# Reading a minibinder interface on an SMI1/KNR4 protein

The target is an SMI1/KNR4 family protein from Eubacteriales, possibly one domain of a longer chain.

Target sequence: MWNKKLQEIKKMNAIFGEEINDGATEKDIQRFLEEIGDVISEEYLHPYINVLKRVNGLEFNGFILYGIDSTLLNNEPKQPINGFIDNNRVWHENEWQRKYIFFGDSNTSWYTYDLLTNKYYELDKPSGEIVDEFDNIDLLVDKLFGDALQ

Its site combines exposed phenylalanines, polar loops and several acidic side chains. An 80-residue minibinder meets this surface mainly with its helices 1 and 4.

Starting binder: GLKPPKEWKTDEAIKEAIMDMQMLRAKLRRGELTEEEKRAVLEVASDPELREVMADLYKRDRKKYAPLYSNLYYLVDRLV

The two are predicted to dock like this:
Amino acid sequence: MWNKKLQEIKKMNAIFGEEINDGATEKDIQRFLEEIGDVISEEYLHPYINVLKRVNGLEFNGFILYGIDSTLLNNEPKQPINGFIDNNRVWHENEWQRKYIFFGDSNTSWYTYDLLTNKYYELDKPSGEIVDEFDNIDLLVDKLFGDALQ
Amino acid sequence: GLKPPKEWKTDEAIKEAIMDMQMLRAKLRRGELTEEEKRAVLEVASDPELREVMADLYKRDRKKYAPLYSNLYYLVDRLV
Repeated sequence: MWNKKLQEIKKMNAIFGEEINDGATEKDIQRFLEEIGDVISEEYLHPYINVLKRVNGLEFNGFILYGIDSTLLNNEPKQPINGFIDNNRVWHENEWQRKYIFFGDSNTSWYTYDLLTNKYYELDKPSGEIVDEFDNIDLLVDKLFGDALQ
Repeated sequence: GLKPPKEWKTDEAIKEAIMDMQMLRAKLRRGELTEEEKRAVLEVASDPELREVMADLYKRDRKKYAPLYSNLYYLVDRLV
């Protein structure tokens, strides 16, 4: 689903003389899971890990898909990564946001999973109102990439 | 090159401006932005019509036109 949009973003980056990030290695993922510890249960991260294996963070036109924080990586990424852990720490400074796992954002939206309802949501920034709802992370990521390509 | 805000009238012109700015972001990251290109960005950022144009686009479709603002701010923050 979002693979086609990822390839389109990759092609556009190549026109600009840029390369998008590779997928995270198994070693990078293991370190990520160790660092996140008891903060977020690993079972909620499994779908996101599959995304990370394809692309470890992406930013295009101000639309951001988080990746494994650069301090945890063995090798320099091809593009700067907006870190998953750092960004969730920042958003979670507000109590109402702590029920969400944040996978990305833009100037207008957060792309999230609601731990209480077990649904993925696009939320309005800054109100937190639900803009759209998704059954799985692949649909959420597809929406994020679609918005970036719009 | 980068067009002034008063020319951001059609969706096609706006998409062109967004992609022009994305290209300039890539060049800036690589240290390849020319003095002419830097000046062009700063002329847009200081254009007296910028605020009115951006407010109008924001009112029409905040999400659709957010990339224009995001890309411009990225450039300005790193040039100033």

All structures and binding changes here come from computation, and none has been checked by experiment. Every swap is in the binder. Each mutant is built from and compared with the reference, the best design up to that point.

## Where helices 1 and 4 meet the target

A66 in helix 4 only grazes target N107 and T108. What does A66→K do?

Prediction: The swap is expected to hurt badly, and the mutant has no reliable bound structure. A long, charged side chain may be hard to fit here.

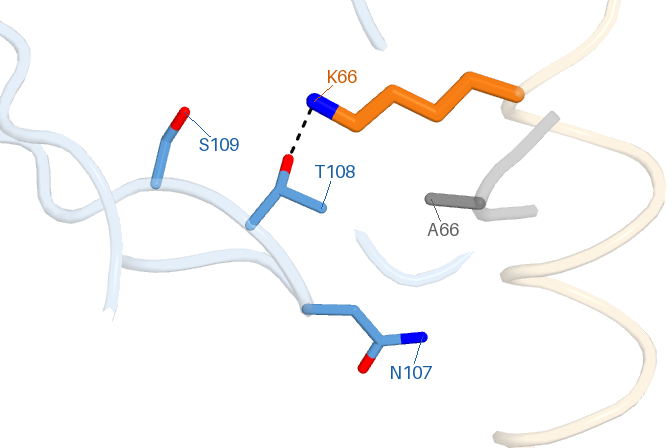
A66→K near target N107, T108 and S109, with the old side chain gray, the new one orange and target residues blue. Here and below, any dashes link polar atoms that lie close in one sampled model; some don't hold up in repeat predictions, and the text doesn't count them.

M19 in helix 1 rests against target M12 and F16. How does M19→N fare?

Prediction: A much weaker binder is expected, with no clear placement on the target. Polar asparagine is probably a poor partner for these greasy side chains.

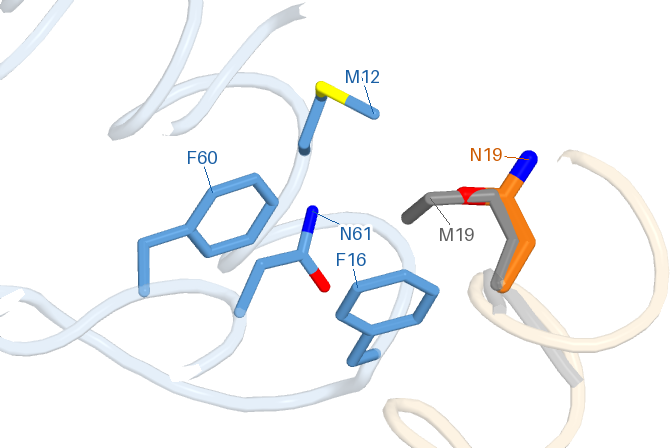
M19→N, overlaid on the reference pose, near target M12, F16, F60 and N61.

R62 in helix 4 touches target T108, forms a salt bridge with D124 and hydrogen-bonds to the K125 backbone. What follows from R62→A?

Prediction: It is expected to hurt, and the docking becomes uncertain. Alanine has neither the reach nor the charge for those polar contacts. The starting design remains the reference.

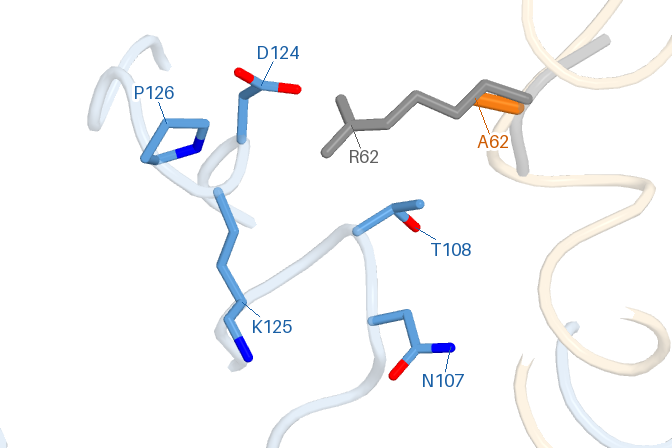
R62→A near target T108, D124 and K125.

## Helix 1 and the surface around F16, E18 and E59

Binder M19 lies on target M12 and F16, R25 pairs with target E59, and S70 in helix 4 hydrogen-bonds to target N107. What happens with M19→I, R25→K and S70→G together?

Prediction: This mutant is expected to be a much stronger binder and becomes the reference, carrying all three swaps forward. I19 keeps the F16 contact, K25 keeps the salt bridge, and G70 just skims target N61, G62 and N107. Binder R29 and Y74 now reach E59 and A66 meets target F63, although Q22 leaves target F60. The helices may settle more comfortably, but no single swap can take the credit.

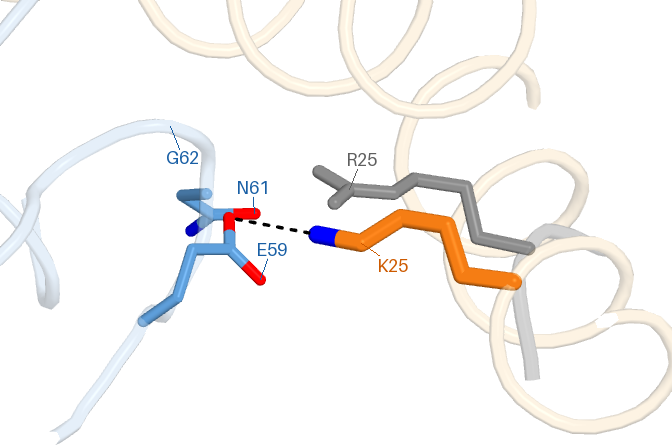
R25→K beside target E59, N61 and G62.

Binder A26 sits against target E18, Y58 in helix 3 hydrogen-bonds to target N107, and Y74 leans on target E59. What about A26→G, Y58→L and Y74→A?

Prediction: The combination is expected to hurt considerably. G26 scarcely reaches E18, while L58 and A74 make no lasting contact. Despite some new packing elsewhere, binder Q22 loses a hydrogen bond to target N61 and R29 its bridge to E59. Trimming three contact residues probably removes too much, and glycine may also loosen the helix.

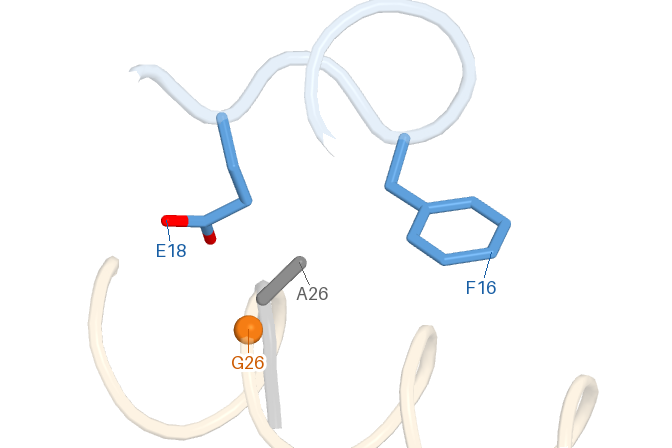
A26→G beside target F16 and E18.

Binder A26 touches target E18, R30 bridges to E18 and hydrogen-bonds to the F16 backbone, and P67 lies against target N61 and F63. Where do A26→K, R30→I and P67→I lead?

Prediction: Expect a far weaker binder. K26 takes up a bond to the F16 backbone and I67 extends to target Q150, but I30 loses touch with the target. The added contacts apparently fail to replace what arginine supplied, though the swaps are not separated here.

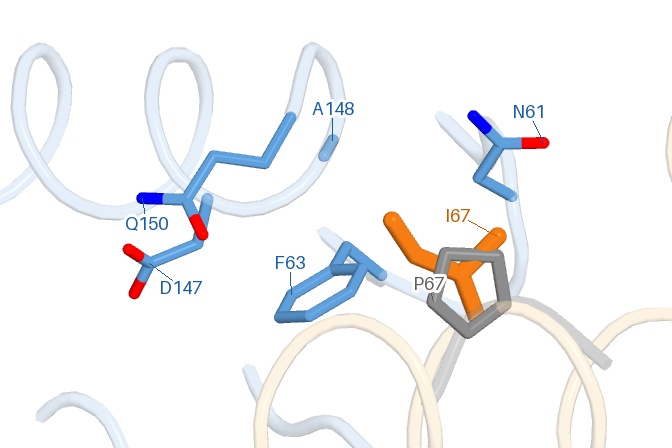
P67→I among target N61, F63, D147, A148 and Q150.

What does R30→I do alone, at the position that holds target E18 and the F16 backbone?

Prediction: It is expected to hurt severely. I30 has no stable contact, and binder K63 stops packing against target D147. Isoleucine offers neither a positive charge nor a side-chain hydrogen bond donor, so this swap could account for much of the previous mutant's loss.

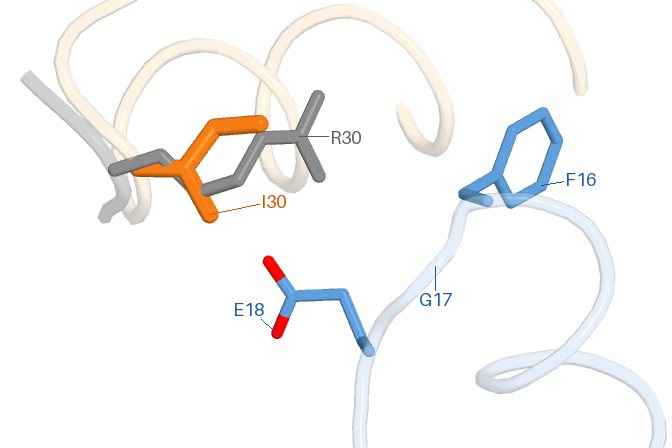
R30→I beside target F16, G17 and E18.

Binder R30 engages target F16 and E18, R62 engages target T108, D124 and K125, and K64 bonds through its backbone to target Q150. How do R30→V, R62→K and K64→N perform?

Prediction: Binding is expected to be much weaker, and no convincing complex emerges. Valine shares isoleucine's limitations at position 30, making it a likely contributor, but the other swaps may matter too.

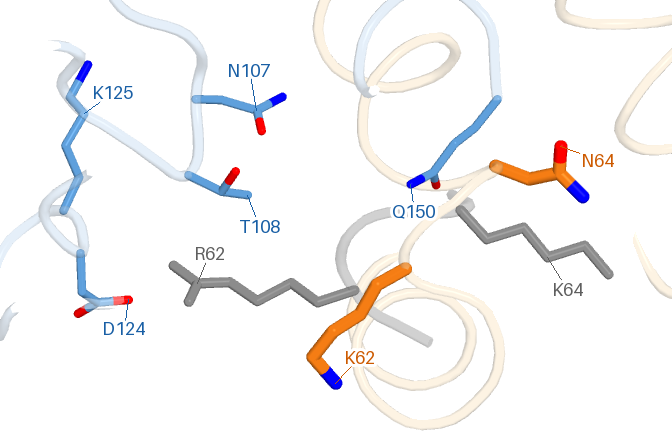
R62→K and K64→N, overlaid on the reference pose, near target T108, D124, K125 and Q150.

K25 in helix 1 forms a salt bridge with target E59. What is the effect of K25→E?

Prediction: The swap is expected to hurt greatly, leaving the binder's position unresolved. Arginine and lysine both pair with E59, whereas glutamate would presumably repel it.

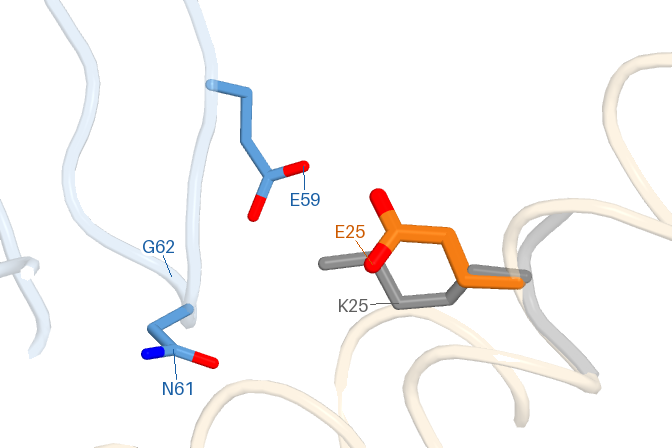
K25→E, overlaid on the reference pose, near target E59, N61 and G62.

Binder R30 bonds to both target E18 and the F16 backbone. What comes of R30→N?

Prediction: This is expected to be a much weaker binder. N30 holds no steady contact. Asparagine can donate hydrogen bonds but is short and neutral, suggesting that polarity is not enough without reach and charge. The reference still carries just M19→I, R25→K and S70→G.

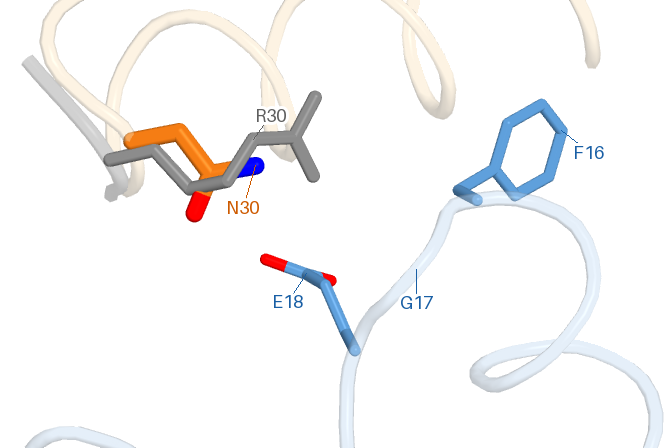
R30→N beside target F16, G17 and E18.

## Helix 4, the target's C-terminal end and neighbouring contacts

P67 in helix 4 rests on target N61 and F63. What does P67→R do?

Prediction: It is expected to help greatly, and this mutant becomes the reference. R67 keeps both contacts, adds target A148 and Q150, and hydrogen-bonds to the backbone of D147 and Q150. Arginine seems to suit this spot because its stem can lie along the phenylalanine while its tip reaches backbone oxygens. Elsewhere, binder Q22 packs against target F60 and N61, and K63 bonds to target S109, while R62 lets go of T108 and K125.

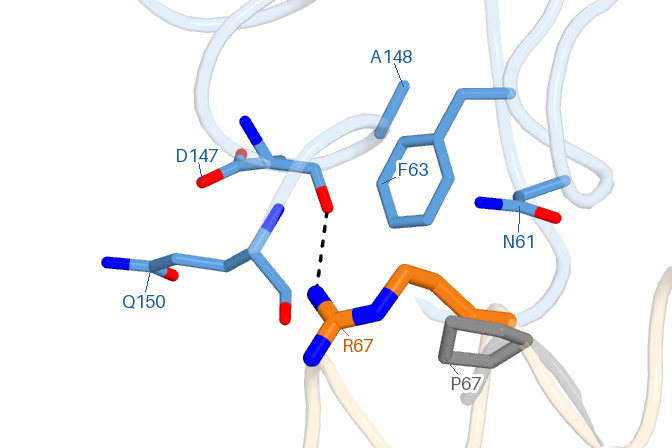
P67→R among target N61, F63, D147, A148 and Q150.

Binder Q22 nestles against target F16, F60 and N61, R62 pairs with target D124, and R67 spans from target N61 to Q150. What happens with Q22→Y, R62→K and R67→N?

Prediction: A far weaker binder is expected, with no dependable pose. Tyrosine may crowd position 22, and asparagine is probably too short for the bonds R67 makes. The blame cannot be divided.

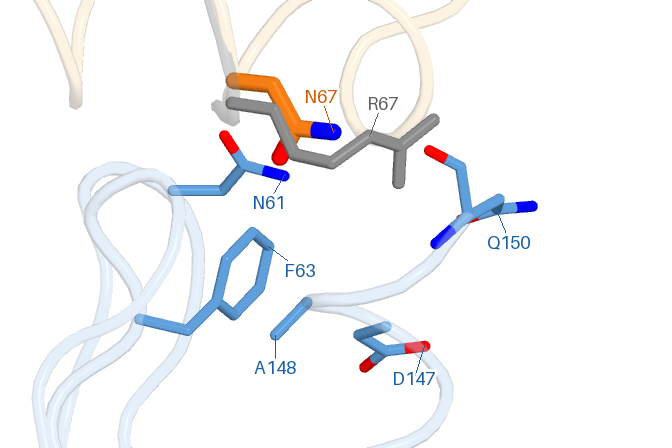
R67→N near target N61, F63, D147 and Q150.

Binder I18 brushes target N61, R29 forms a salt bridge with target E18, and Y69 lies against target N107. How do I18→V, R29→N and Y69→D fare?

Prediction: Together they are expected to hurt. V18 remains peripheral and D69 hydrogen-bonds to N107, but N29 hardly reaches E18, and binder I19 slips off target F16. The lost charge pair and packing plausibly outweigh the new bond.

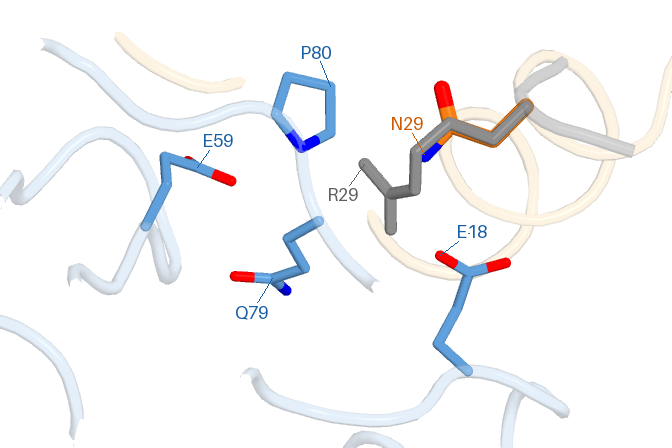
R29→N near target E18, E59, Q79 and P80.

Binder K25 pairs with target E59, which Y74 only grazes. Binder K63 bridges to target E122 and D147 and bonds to S109, close to the like charge of target K143. What about K25→H, K63→Y and Y74→R?

Prediction: The mutant is expected to be a weaker binder. H25 loses E59, although R74 picks it up. Y63 packs against target F63 and hydrogen-bonds to E122 and K143, but cannot form lysine's salt bridges. These replacements seem not to repay the original charge pairs.

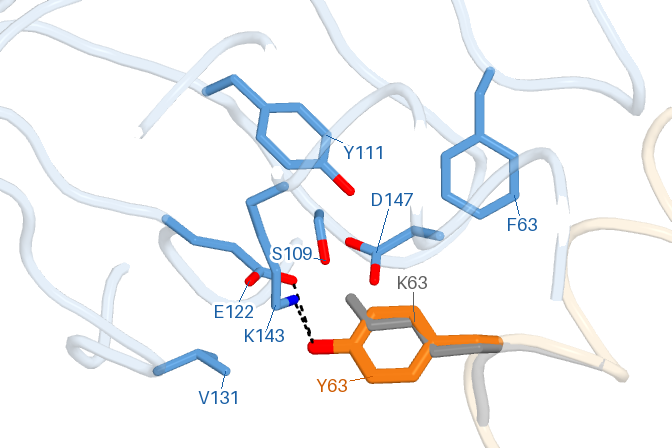
K63→Y among target F63, S109, E122, K143 and D147.

Binder I19 touches target F16, R30 holds target E18 and the F16 backbone, and R67 lies across target N61 and F63 to bond with D147 and Q150. What follows from I19→V, R30→A and R67→L?

Prediction: These swaps are expected to hurt heavily, and no trustworthy binding mode is found. Removing both arginines strips hydrogen bond donors from both helices, a likely cause, while valine's role is unknown.

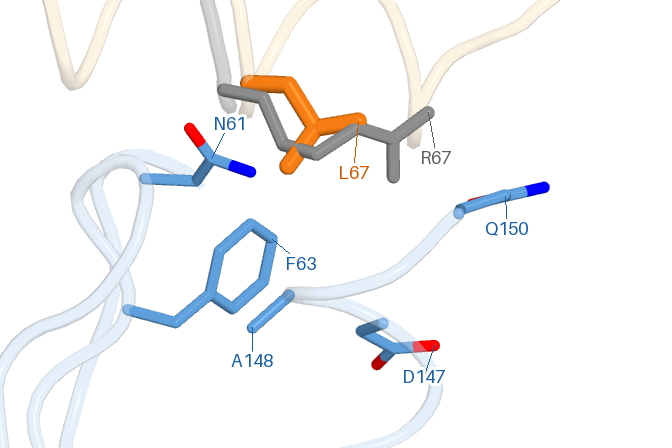
R67→L near target N61, F63, D147 and Q150.

## Contacts around target N61

Q22 in helix 1 packs against target F16, F60 and N61 and hydrogen-bonds to N61. What does Q22→D do?

Prediction: Expect a much weaker binder whose placement is uncertain. Aspartate is shorter and probably brings a costly negative charge against the aromatic rings.

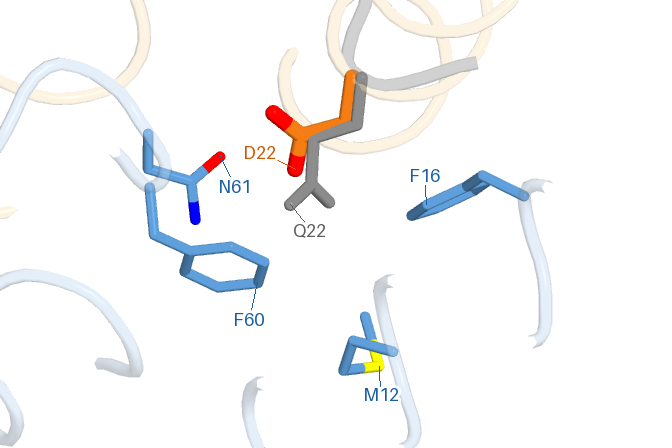
Q22→D, overlaid on the reference pose, near target F16, F60 and N61.

With the same packing and hydrogen bond in play at binder Q22, how does Q22→M compare with the reference?

Prediction: It is expected to hurt, though less than aspartate. M22 touches all three target residues but loses the hydrogen bond, and binder I19 comes away from F16. The position appears to reward glutamine's amide as well as its length.

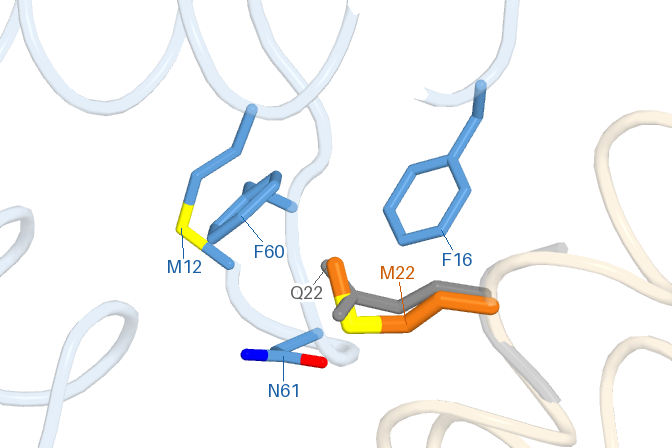
Q22→M among target M12, F16, F60 and N61.

Binder R67 touches target N61, F63, A148 and Q150 and bonds to the D147 and Q150 backbone. What is the effect of R67→M?

Prediction: A weaker binder is expected. M67 still lies against N61, F63 and Q150, but the A148 contact and both hydrogen bonds disappear. This suggests that arginine's tip contributes beyond the packing of its stem.

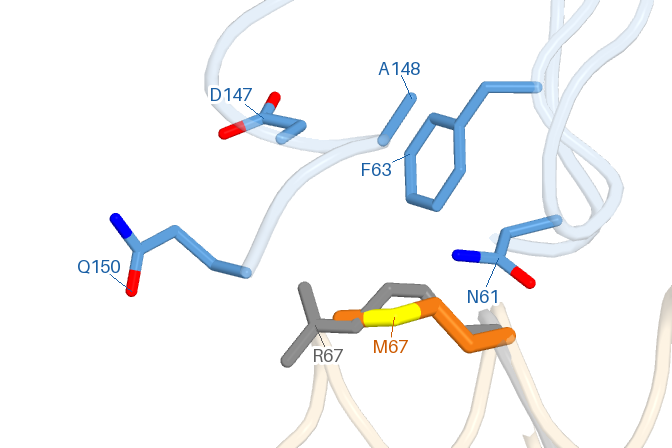
R67→M among target N61, F63, D147, A148 and Q150.

N71 in helix 4 touches and hydrogen-bonds to target N61. What happens with N71→L?

Prediction: The swap is expected to hurt sharply, and the complex cannot be modelled with confidence. Leucine is of similar size but would probably leave the N61 amide without this polar partner.

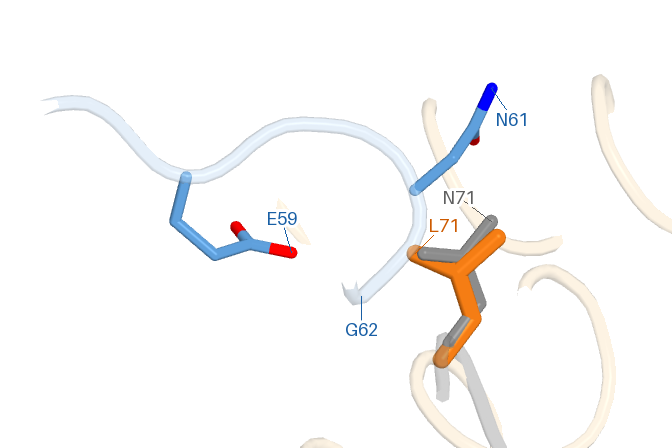
N71→L, overlaid on the reference pose, near target E59, N61 and G62.

## What this target wants from a binder

The best design carries M19→I, R25→K, S70→G and P67→R. It is predicted to bind much more strongly than the starting design, with a confidently modelled interface.

Final binder: GLKPPKEWKTDEAIKEAIIDMQMLKAKLRRGELTEEEKRAVLEVASDPELREVMADLYKRDRKKYARLYGNLYYLVDRLV

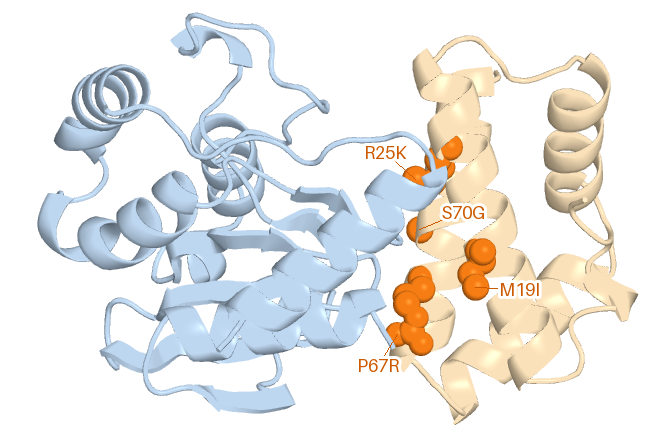
The whole final complex, with the target pale blue, the binder pale orange and side chains that differ from the start as orange spheres.

On binder helix 1, the predictions favor hydrophobic side chains at 19 and 23 against target F16, and glutamine at 22 to combine packing with a bond to target N61. They favor a positive charge at 25 for target E59 and arginine at 30 for target E18 and the F16 backbone.

On helix 4, they favor arginine at 62 for target D124, a small residue at 66, arginine at 67 to link target F63 with the C-terminal backbone, and asparagine at 71 for target N61. Binder R29, K63 and G70 also belong to the favored design, though their evidence comes only from combined swaps.

The predictions argue against asparagine at 19, acids at 22 or 25, lysine at 66, and neutral replacements for the arginines at 30, 62 and 67. Where a binder side chain both packs and hydrogen-bonds, as at 22, 67 and 71, they favor keeping both abilities over a purely hydrophobic substitute.